# Nanobody variants against a YgiT-type zinc finger domain-containing protein

Target, a YgiT-type zinc finger domain-containing protein: MMPFTQCPVCSGELAEKQVEKLLRGGCHTAMICVPAEVCLHCGERLYSQDIVRRFEQIRTKLQRQEVSEFQPLGQSFRVAESGLTYDHA

Starting nanobody (numbered sequentially, not by an antibody scheme): QVQLVESGGGLVQAGGSLRLSCGASGTISGLHRMGWYRQASGKQRELVASITNRGTINYADSVKGRFTISRDNAKNTVYLQMNSLKPEDTAVYYCKARQIRGRLLDDYWGQGTQVTVSS

Co-folded model of the target and the binder:
Amino acid sequence: MMPFTQCPVCSGELAEKQVEKLLRGGCHTAMICVPAEVCLHCGERLYSQDIVRRFEQIRTKLQRQEVSEFQPLGQSFRVAESGLTYDHA
Amino acid sequence: QVQLVESGGGLVQAGGSLRLSCGASGTISGLHRMGWYRQASGKQRELVASITNRGTINYADSVKGRFTISRDNAKNTVYLQMNSLKPEDTAVYYCKARQIRGRLLDDYWGQGTQVTVSS
């Protein structure tokens, strides 16, 4: 076992913070705020095993379109490409 | 595996003091953060204080100036000195230890010790 008391990537100081995490599944995206250890030097985020399991549960719900419990935040858009073909002579 | 044993809880009058101790044993190399959480009846568990092995400390606003956390890394023990106790501090107090394994955090909890503050 290779235990660490500081950031495993850069050896920087870790601080416990609430972070926003985006999770994608199927055609849905969800955002959740969770606690993490965040490296103050490189920004690496460490999560507990329970939080990782929660991420996987949410991804599974998103992939199955089981989102009735989630609060809508807004819309995502696909940018249309239809104008690009008129730039050729 | 990490095992945590709390001690020092009890019944105390408002304005009094208690000192909690938590000893860690087992596979205890690499304990990054240790601390205290509390849970009042019917409430969610909340952070009280935490301390890293390098000595960085965080307190809940409700206990700043009244509670002091300290840590003895040689004994793998964390202490919580609770002064000026109020009835609102009544709760089960849990020790927590956090170990870093690769890029994952392993959290371990004690069984808790009751603190009761009478008015």

All structures and outcomes here were computed rather than measured, and real binding may differ.

## The CDR loops at the target's acidic and hydrophobic patches

Changing binder Thr56 to Ile, Arg98 to Ile and Ile100 to Leu produced weaker predicted binding than the starting design. Ile56 could not keep the hydrogen bond to target Glu13, nor Ile98 the salt bridges to target Glu16 and Glu37. Leu100 only grazed the surface, whereas Ile100 had rested against target Phe4, Thr5 and Leu46.

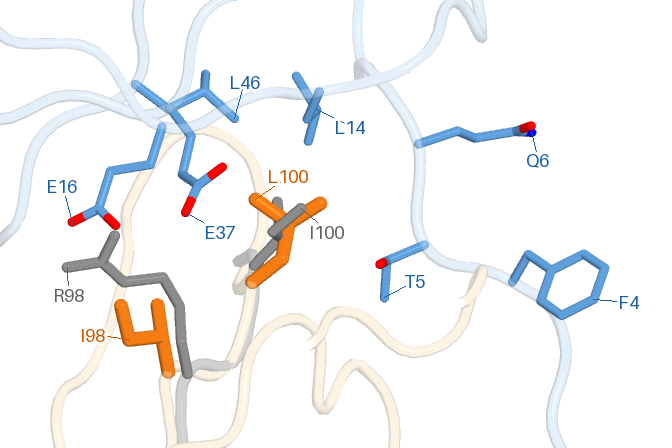
Ile100 to Leu and Arg98 to Ile near target Phe4, Glu16, Glu37 and Leu46, with old side chains gray, new ones orange and target residues blue. The close-ups each come from a single predicted structure, whose polar contacts are dashed; only those that persist from model to model count as bonds in the text.

The computed verdict on Arg54 to Trp with Ile100 to Tyr was greatly reduced binding. Arg54 had hydrogen-bonded to target Gln6. The variant could not be placed reliably, so crowding by the aromatic rings remained only a possible explanation.

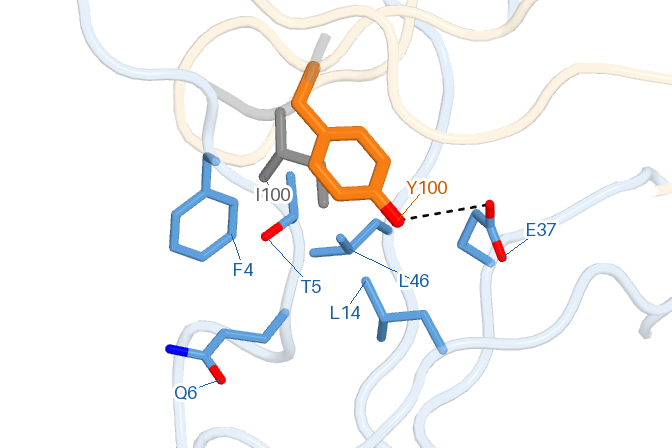
Ile100 to Tyr near target Phe4, Thr5 and Leu46.

If Gly30 was changed to Leu and Arg33 to Asn, the nanobody was expected to bind far worse. No dependable complex emerged. Gly30 had lightly contacted target Pro3, Phe4 and Thr5, and Arg33 had formed a salt bridge with target Glu37 that neutral Asn could not reproduce.

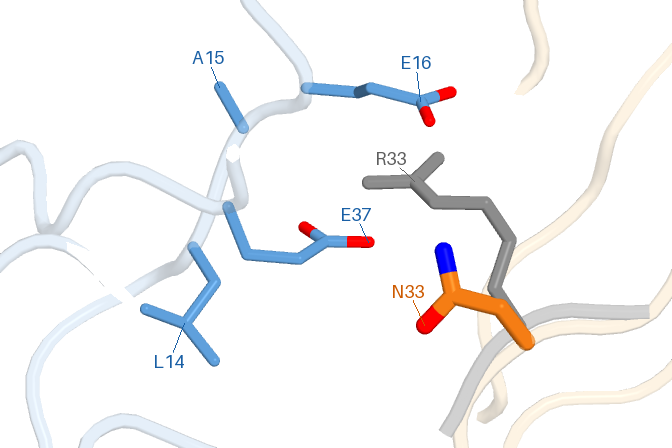
Arg33 to Asn, superimposed on the earlier complex, near target Glu16 and Glu37.

Together, Arg98 to Ile, Arg101 to Lys and Leu105 to Phe produced much weaker predicted binding. The binding orientation became uncertain. Arg101 had made no lasting contact, so the likelier causes were the lost charge at 98 or the replacement of Leu105, which had lain against target Glu37, Leu46, Tyr47 and Ser48.

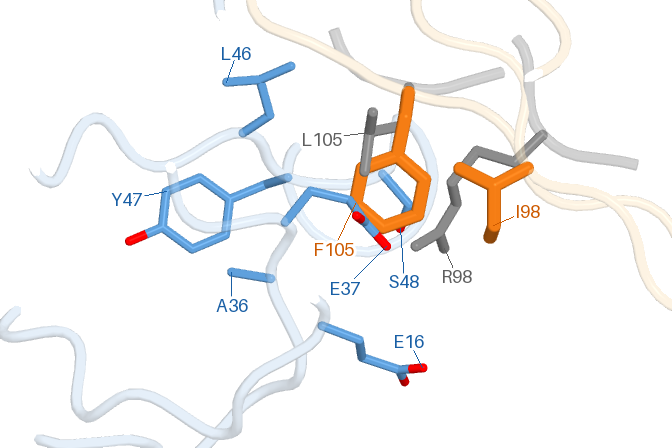
Leu105 to Phe and Arg98 to Ile near target Glu16, Glu37 and Tyr47.

For Gly30 to Thr, Ile100 to Leu and Leu105 to Ile, the verdict was sharply reduced predicted binding. Thr30 met target Thr5, but position 100 lost target Phe4, and position 105 lost its backbone hydrogen bond to target Gln49. Since Leu and Ile are isomers, side-chain shape may have mattered.

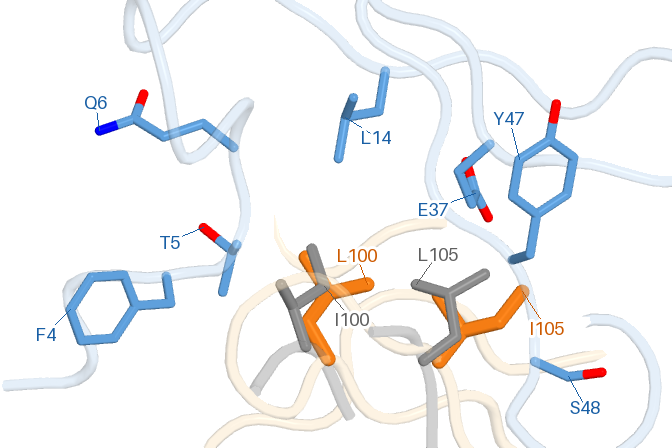
Leu105 to Ile and Ile100 to Leu near target Phe4, Thr5 and Tyr47.

With Ile100 changed to Ala alone, the nanobody was predicted to bind far worse. It had no well-defined placement. A methyl group was probably too small to fill the space between target Phe4, Thr5 and Leu46.

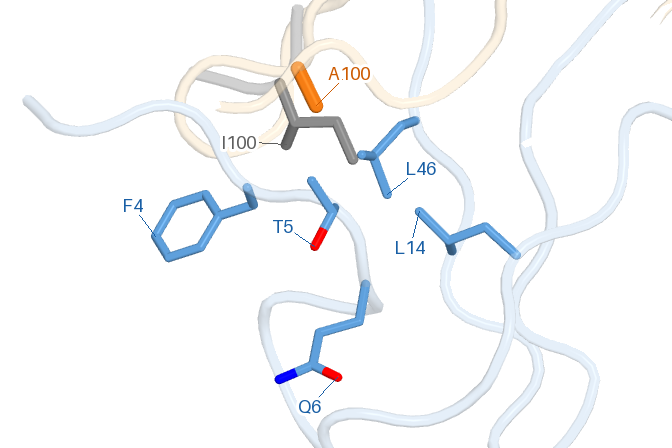
Ile100 to Ala near target Phe4, Thr5 and Leu46.

Combining Arg98 to Asn, Gly102 to Ala and Leu104 to Trp produced much weaker modelled binding. Asn98 hydrogen-bonded to target Glu37 but could not form salt bridges, and Ala102 remained peripheral. New contacts, including those from binder Trp104 and Asp106 to target Gln49, apparently did not compensate.

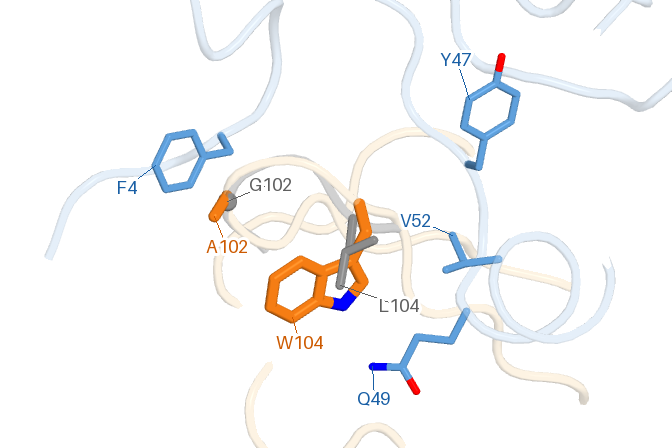
Leu104 to Trp and Gly102 to Ala near target Phe4, Tyr47 and Gln49.

The verdict on Arg33 to Ser was a large fall in predicted binding. The salt bridge to target Glu37 disappeared, and binder Thr56 and Arg98 also lost contacts. This single change suggested that the acidic patch needed a long, positive side chain here.

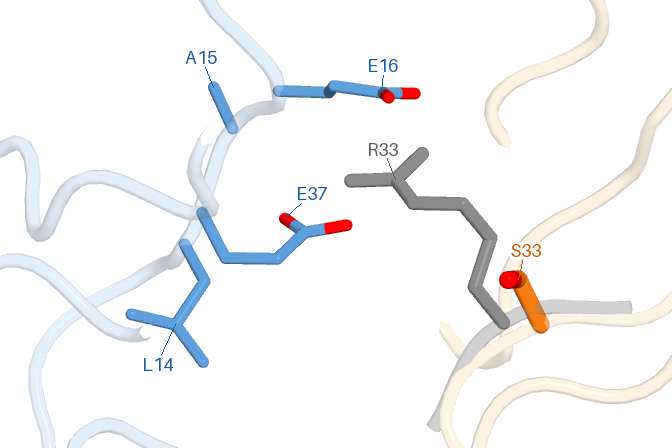
Arg33 to Ser near target Glu16 and Glu37.

When Arg103 was changed to Ser and Leu105 to Phe, the nanobody was expected to bind worse. Phe105 kept the leucine's contacts and also reached target Ala36, but Ser103 gave up the salt bridge to target Glu44. Binder His32 also fitted less closely against target Leu14 and Glu37.

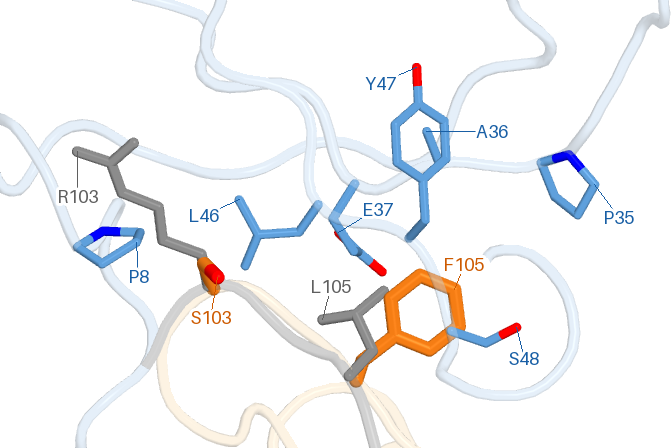
Leu105 to Phe and Arg103 to Ser near target Pro8, Ala36 and Leu46.

Changing Arg54 to Lys, Ile100 to Glu and Asp107 to Glu produced far weaker predicted binding. No reliable arrangement was found. The least conservative change, Glu100, put a charge at a largely hydrophobic site, a plausible but unisolated cause.

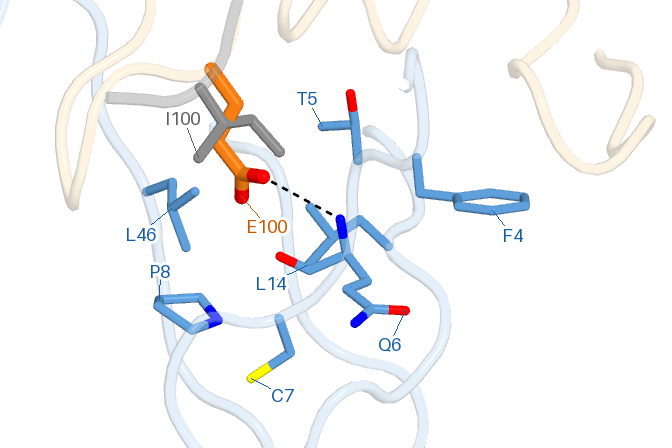
Ile100 to Glu near target Phe4, Leu14 and Leu46.

## The target's N-terminal segment and the flanks of CDR3

The computed verdict on Gly30 to Ala was improved binding, and this variant replaced the starting design as the current lead. Like glycine, Ala30 only brushed target Pro3 and Thr5, so the contacts did not explain the gain. Alanine may have restrained CDR1.

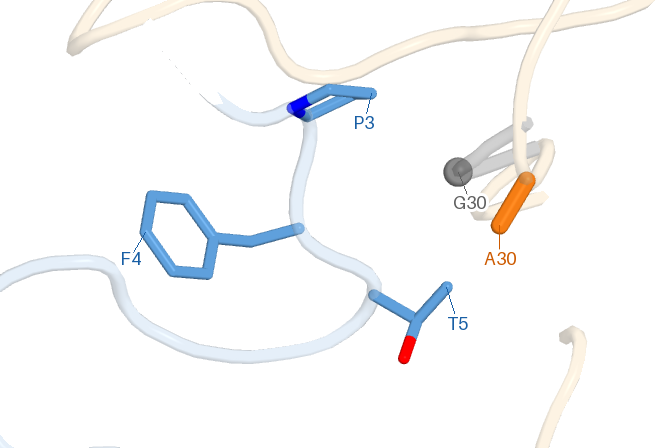
Gly30 to Ala near target Pro3, Phe4 and Thr5.

If Arg98 was changed to Lys, Gly102 to Leu and Arg103 to Gln, the nanobody was predicted to bind far worse than the current lead. Lys98 preserved the salt bridges, and Leu102 found no stable partner. Gln103 exchanged the salt bridge to target Glu44 for contact with target Pro8, again suggesting that charge mattered at 103.

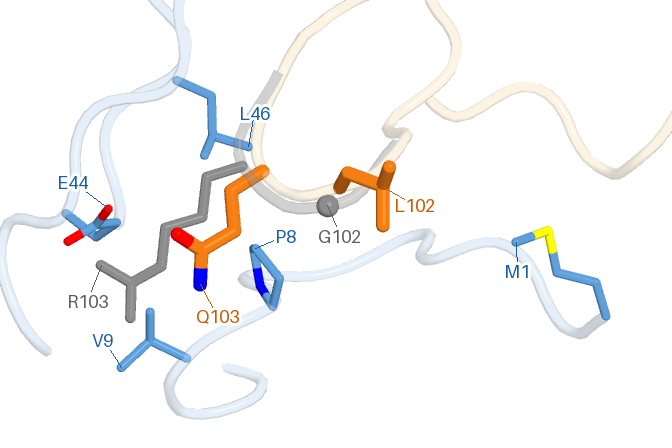
Arg103 to Gln and Gly102 to Leu near target Pro8 and Glu44.

Pairing Arg54 to His with Ile57 to Thr produced tighter predicted binding, and both changes were carried forward. Arg54 had only skimmed the target in the current lead, whereas His54 lay against target Phe4 and hydrogen-bonded to the target's Thr5 backbone. Binder His32 and Asn53 gained hydrogen bonds nearby, although Thr56 and Ile100 lost contacts. Thr57 made no persistent contact, but an indirect contribution remained possible.

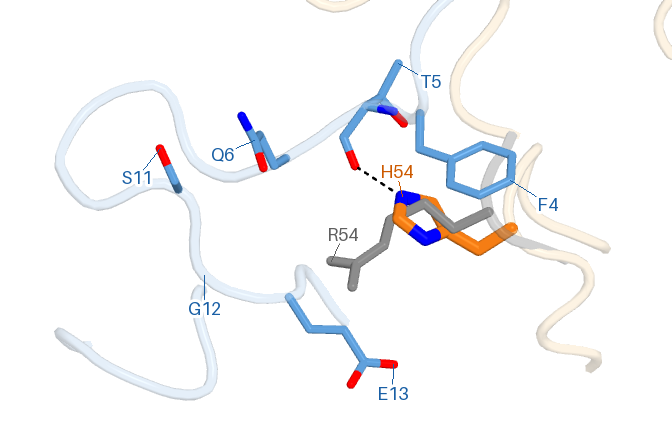
Arg54 to His near target Phe4, Thr5 and Gln6.

The verdict on Ile28 to Thr with Asp107 to Phe was greatly reduced predicted binding. The original residues had made only glancing contact with target Met2 and Ser48, respectively. With no trustworthy complex for the variant, the contacts left this loss unexplained.

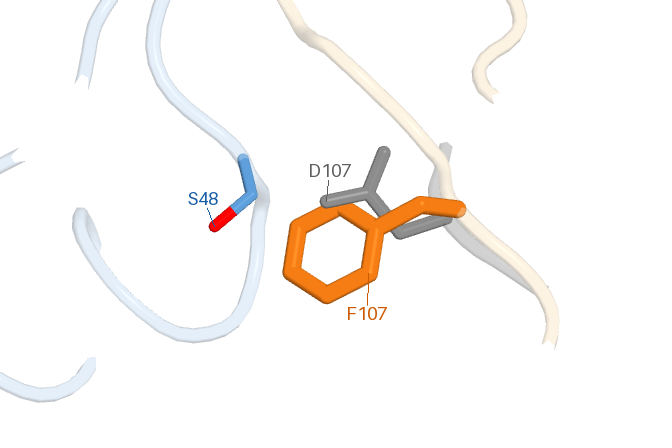
Asp107 to Phe near target Ser48.

With Leu105 changed to Met, the nanobody was expected to bind far worse. Its position on the target became uncertain. Branched leucine had nestled against target Glu37, Leu46, Tyr47 and Ser48, and flexible methionine may have supported that fit and the adjoining backbone hydrogen bonds less well.

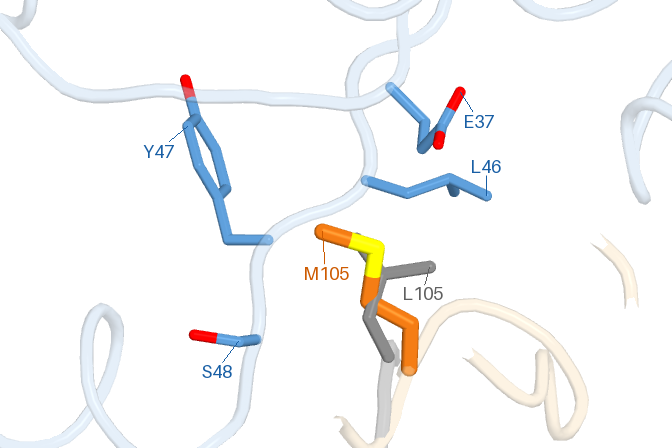
Leu105 to Met near target Glu37, Leu46, Tyr47 and Ser48.

Changing Asn53 to Ile produced weaker modelled binding. Ile53 still touched target Thr5, but the asparagine's hydrogen bonds to target Pro3 and Thr5 were gone. Binder His32 and His54 also lost contacts with this segment, suggesting that the polar network had held the loops in place.

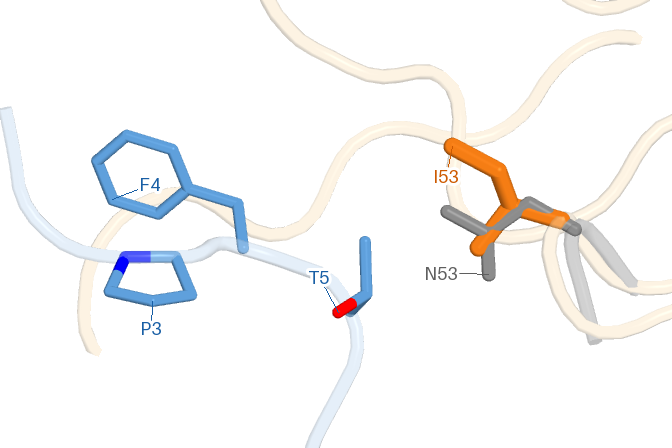
Asn53 to Ile near target Pro3, Phe4 and Thr5.

The computed verdict on Asp106 to Val was essentially unchanged binding, and the change was not kept. The hydrogen bond to target Gln49 was lost, as was the contact of binder Ala30 with target Met2. Binder Leu104 settled against target Gln49, perhaps offsetting these losses.

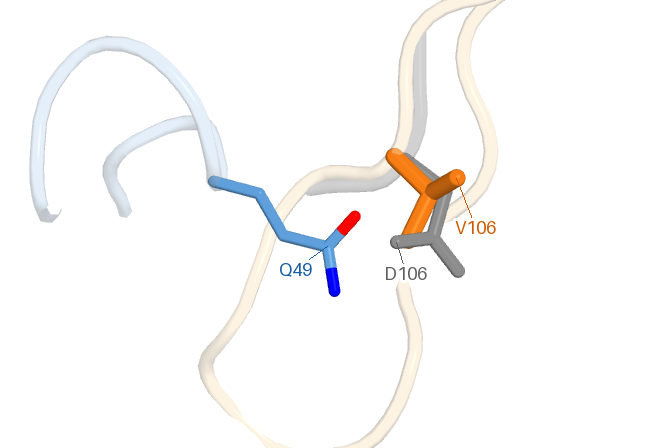
Asp106 to Val near target Gln49.

When Ser29 was changed to Gly, Asn53 to Lys and Ile100 to Leu, the nanobody was predicted to bind far worse. Leu100 added contacts with target Phe4 and Leu14, but Lys53 lacked the hydrogen bonds to target Pro3 and Thr5, and binder His32 lost its hold on that threonine. Gly29 may also have loosened CDR1.

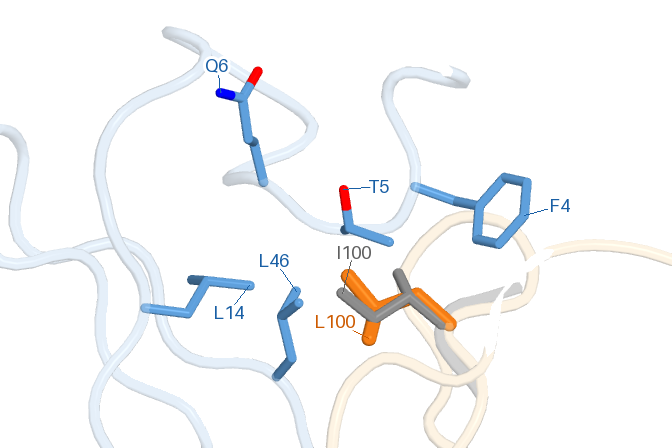
Ile100 to Leu near target Phe4, Leu14 and Leu46.

Together, Leu31 to Phe, His32 to Tyr and Asn53 to Ile produced tighter predicted binding, and all were kept. Tyr32 gave up the histidine's hydrogen bonds to target Thr5 and Glu37, lying instead along target Thr5, Gln6 and Leu14. Binder Tyr32 and Arg33 both hydrogen-bonded to the target's Leu14 backbone, and binder Thr56 regained target Glu13. Because Ile53 alone had been unfavorable, the gain apparently depended on the CDR1 changes, more plausibly Tyr32, since Phe31 made no sustained contact.

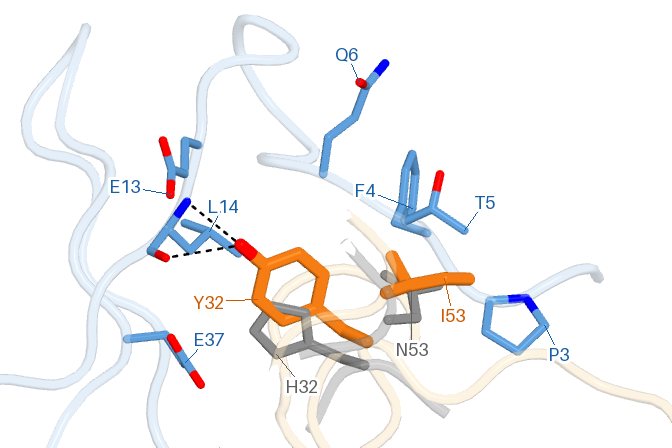
His32 to Tyr and Asn53 to Ile near target Thr5, Gln6 and Leu14.

## The whole interface

The best design carried Ala30, Phe31, Tyr32, Ile53, His54 and Thr57, and was predicted to bind far better than the starting nanobody.

Final sequence: QVQLVESGGGLVQAGGSLRLSCGASGTISAFYRMGWYRQASGKQRELVASITIHGTTNYADSVKGRFTISRDNAKNTVYLQMNSLKPEDTAVYYCKARQIRGRLLDDYWGQGTQVTVSS

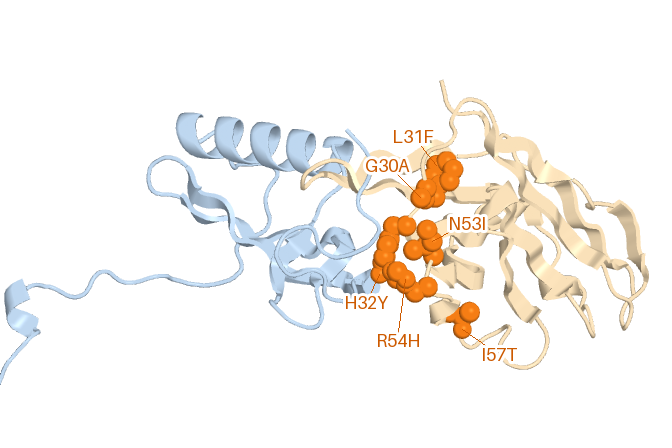
The final complex, with the target pale blue, the binder pale orange and side chains that differ from the start as orange spheres.

The predictions favored a binder with positive side chains facing the target's glutamates: Arg33 and Arg98 at target Glu16 and Glu37, and Arg103 at target Glu44. They also favored branched hydrophobic residues in CDR3, with Ile100 against target Phe4, Pro8, Leu14 and Leu46, and Leu105 against target Leu46 and Tyr47, each also pairing with the target backbone. Near the target's N-terminus, they preferred a small Ala30 and rings able to hydrogen-bond, Tyr32 and His54, although neither ring was tested alone.

The changes to avoid, on these predictions, were removing those positive charges, shrinking Ile100, replacing Leu105 even with a similar residue, and giving up the hydrogen bonds of Asn53 without the accompanying Phe31 and Tyr32.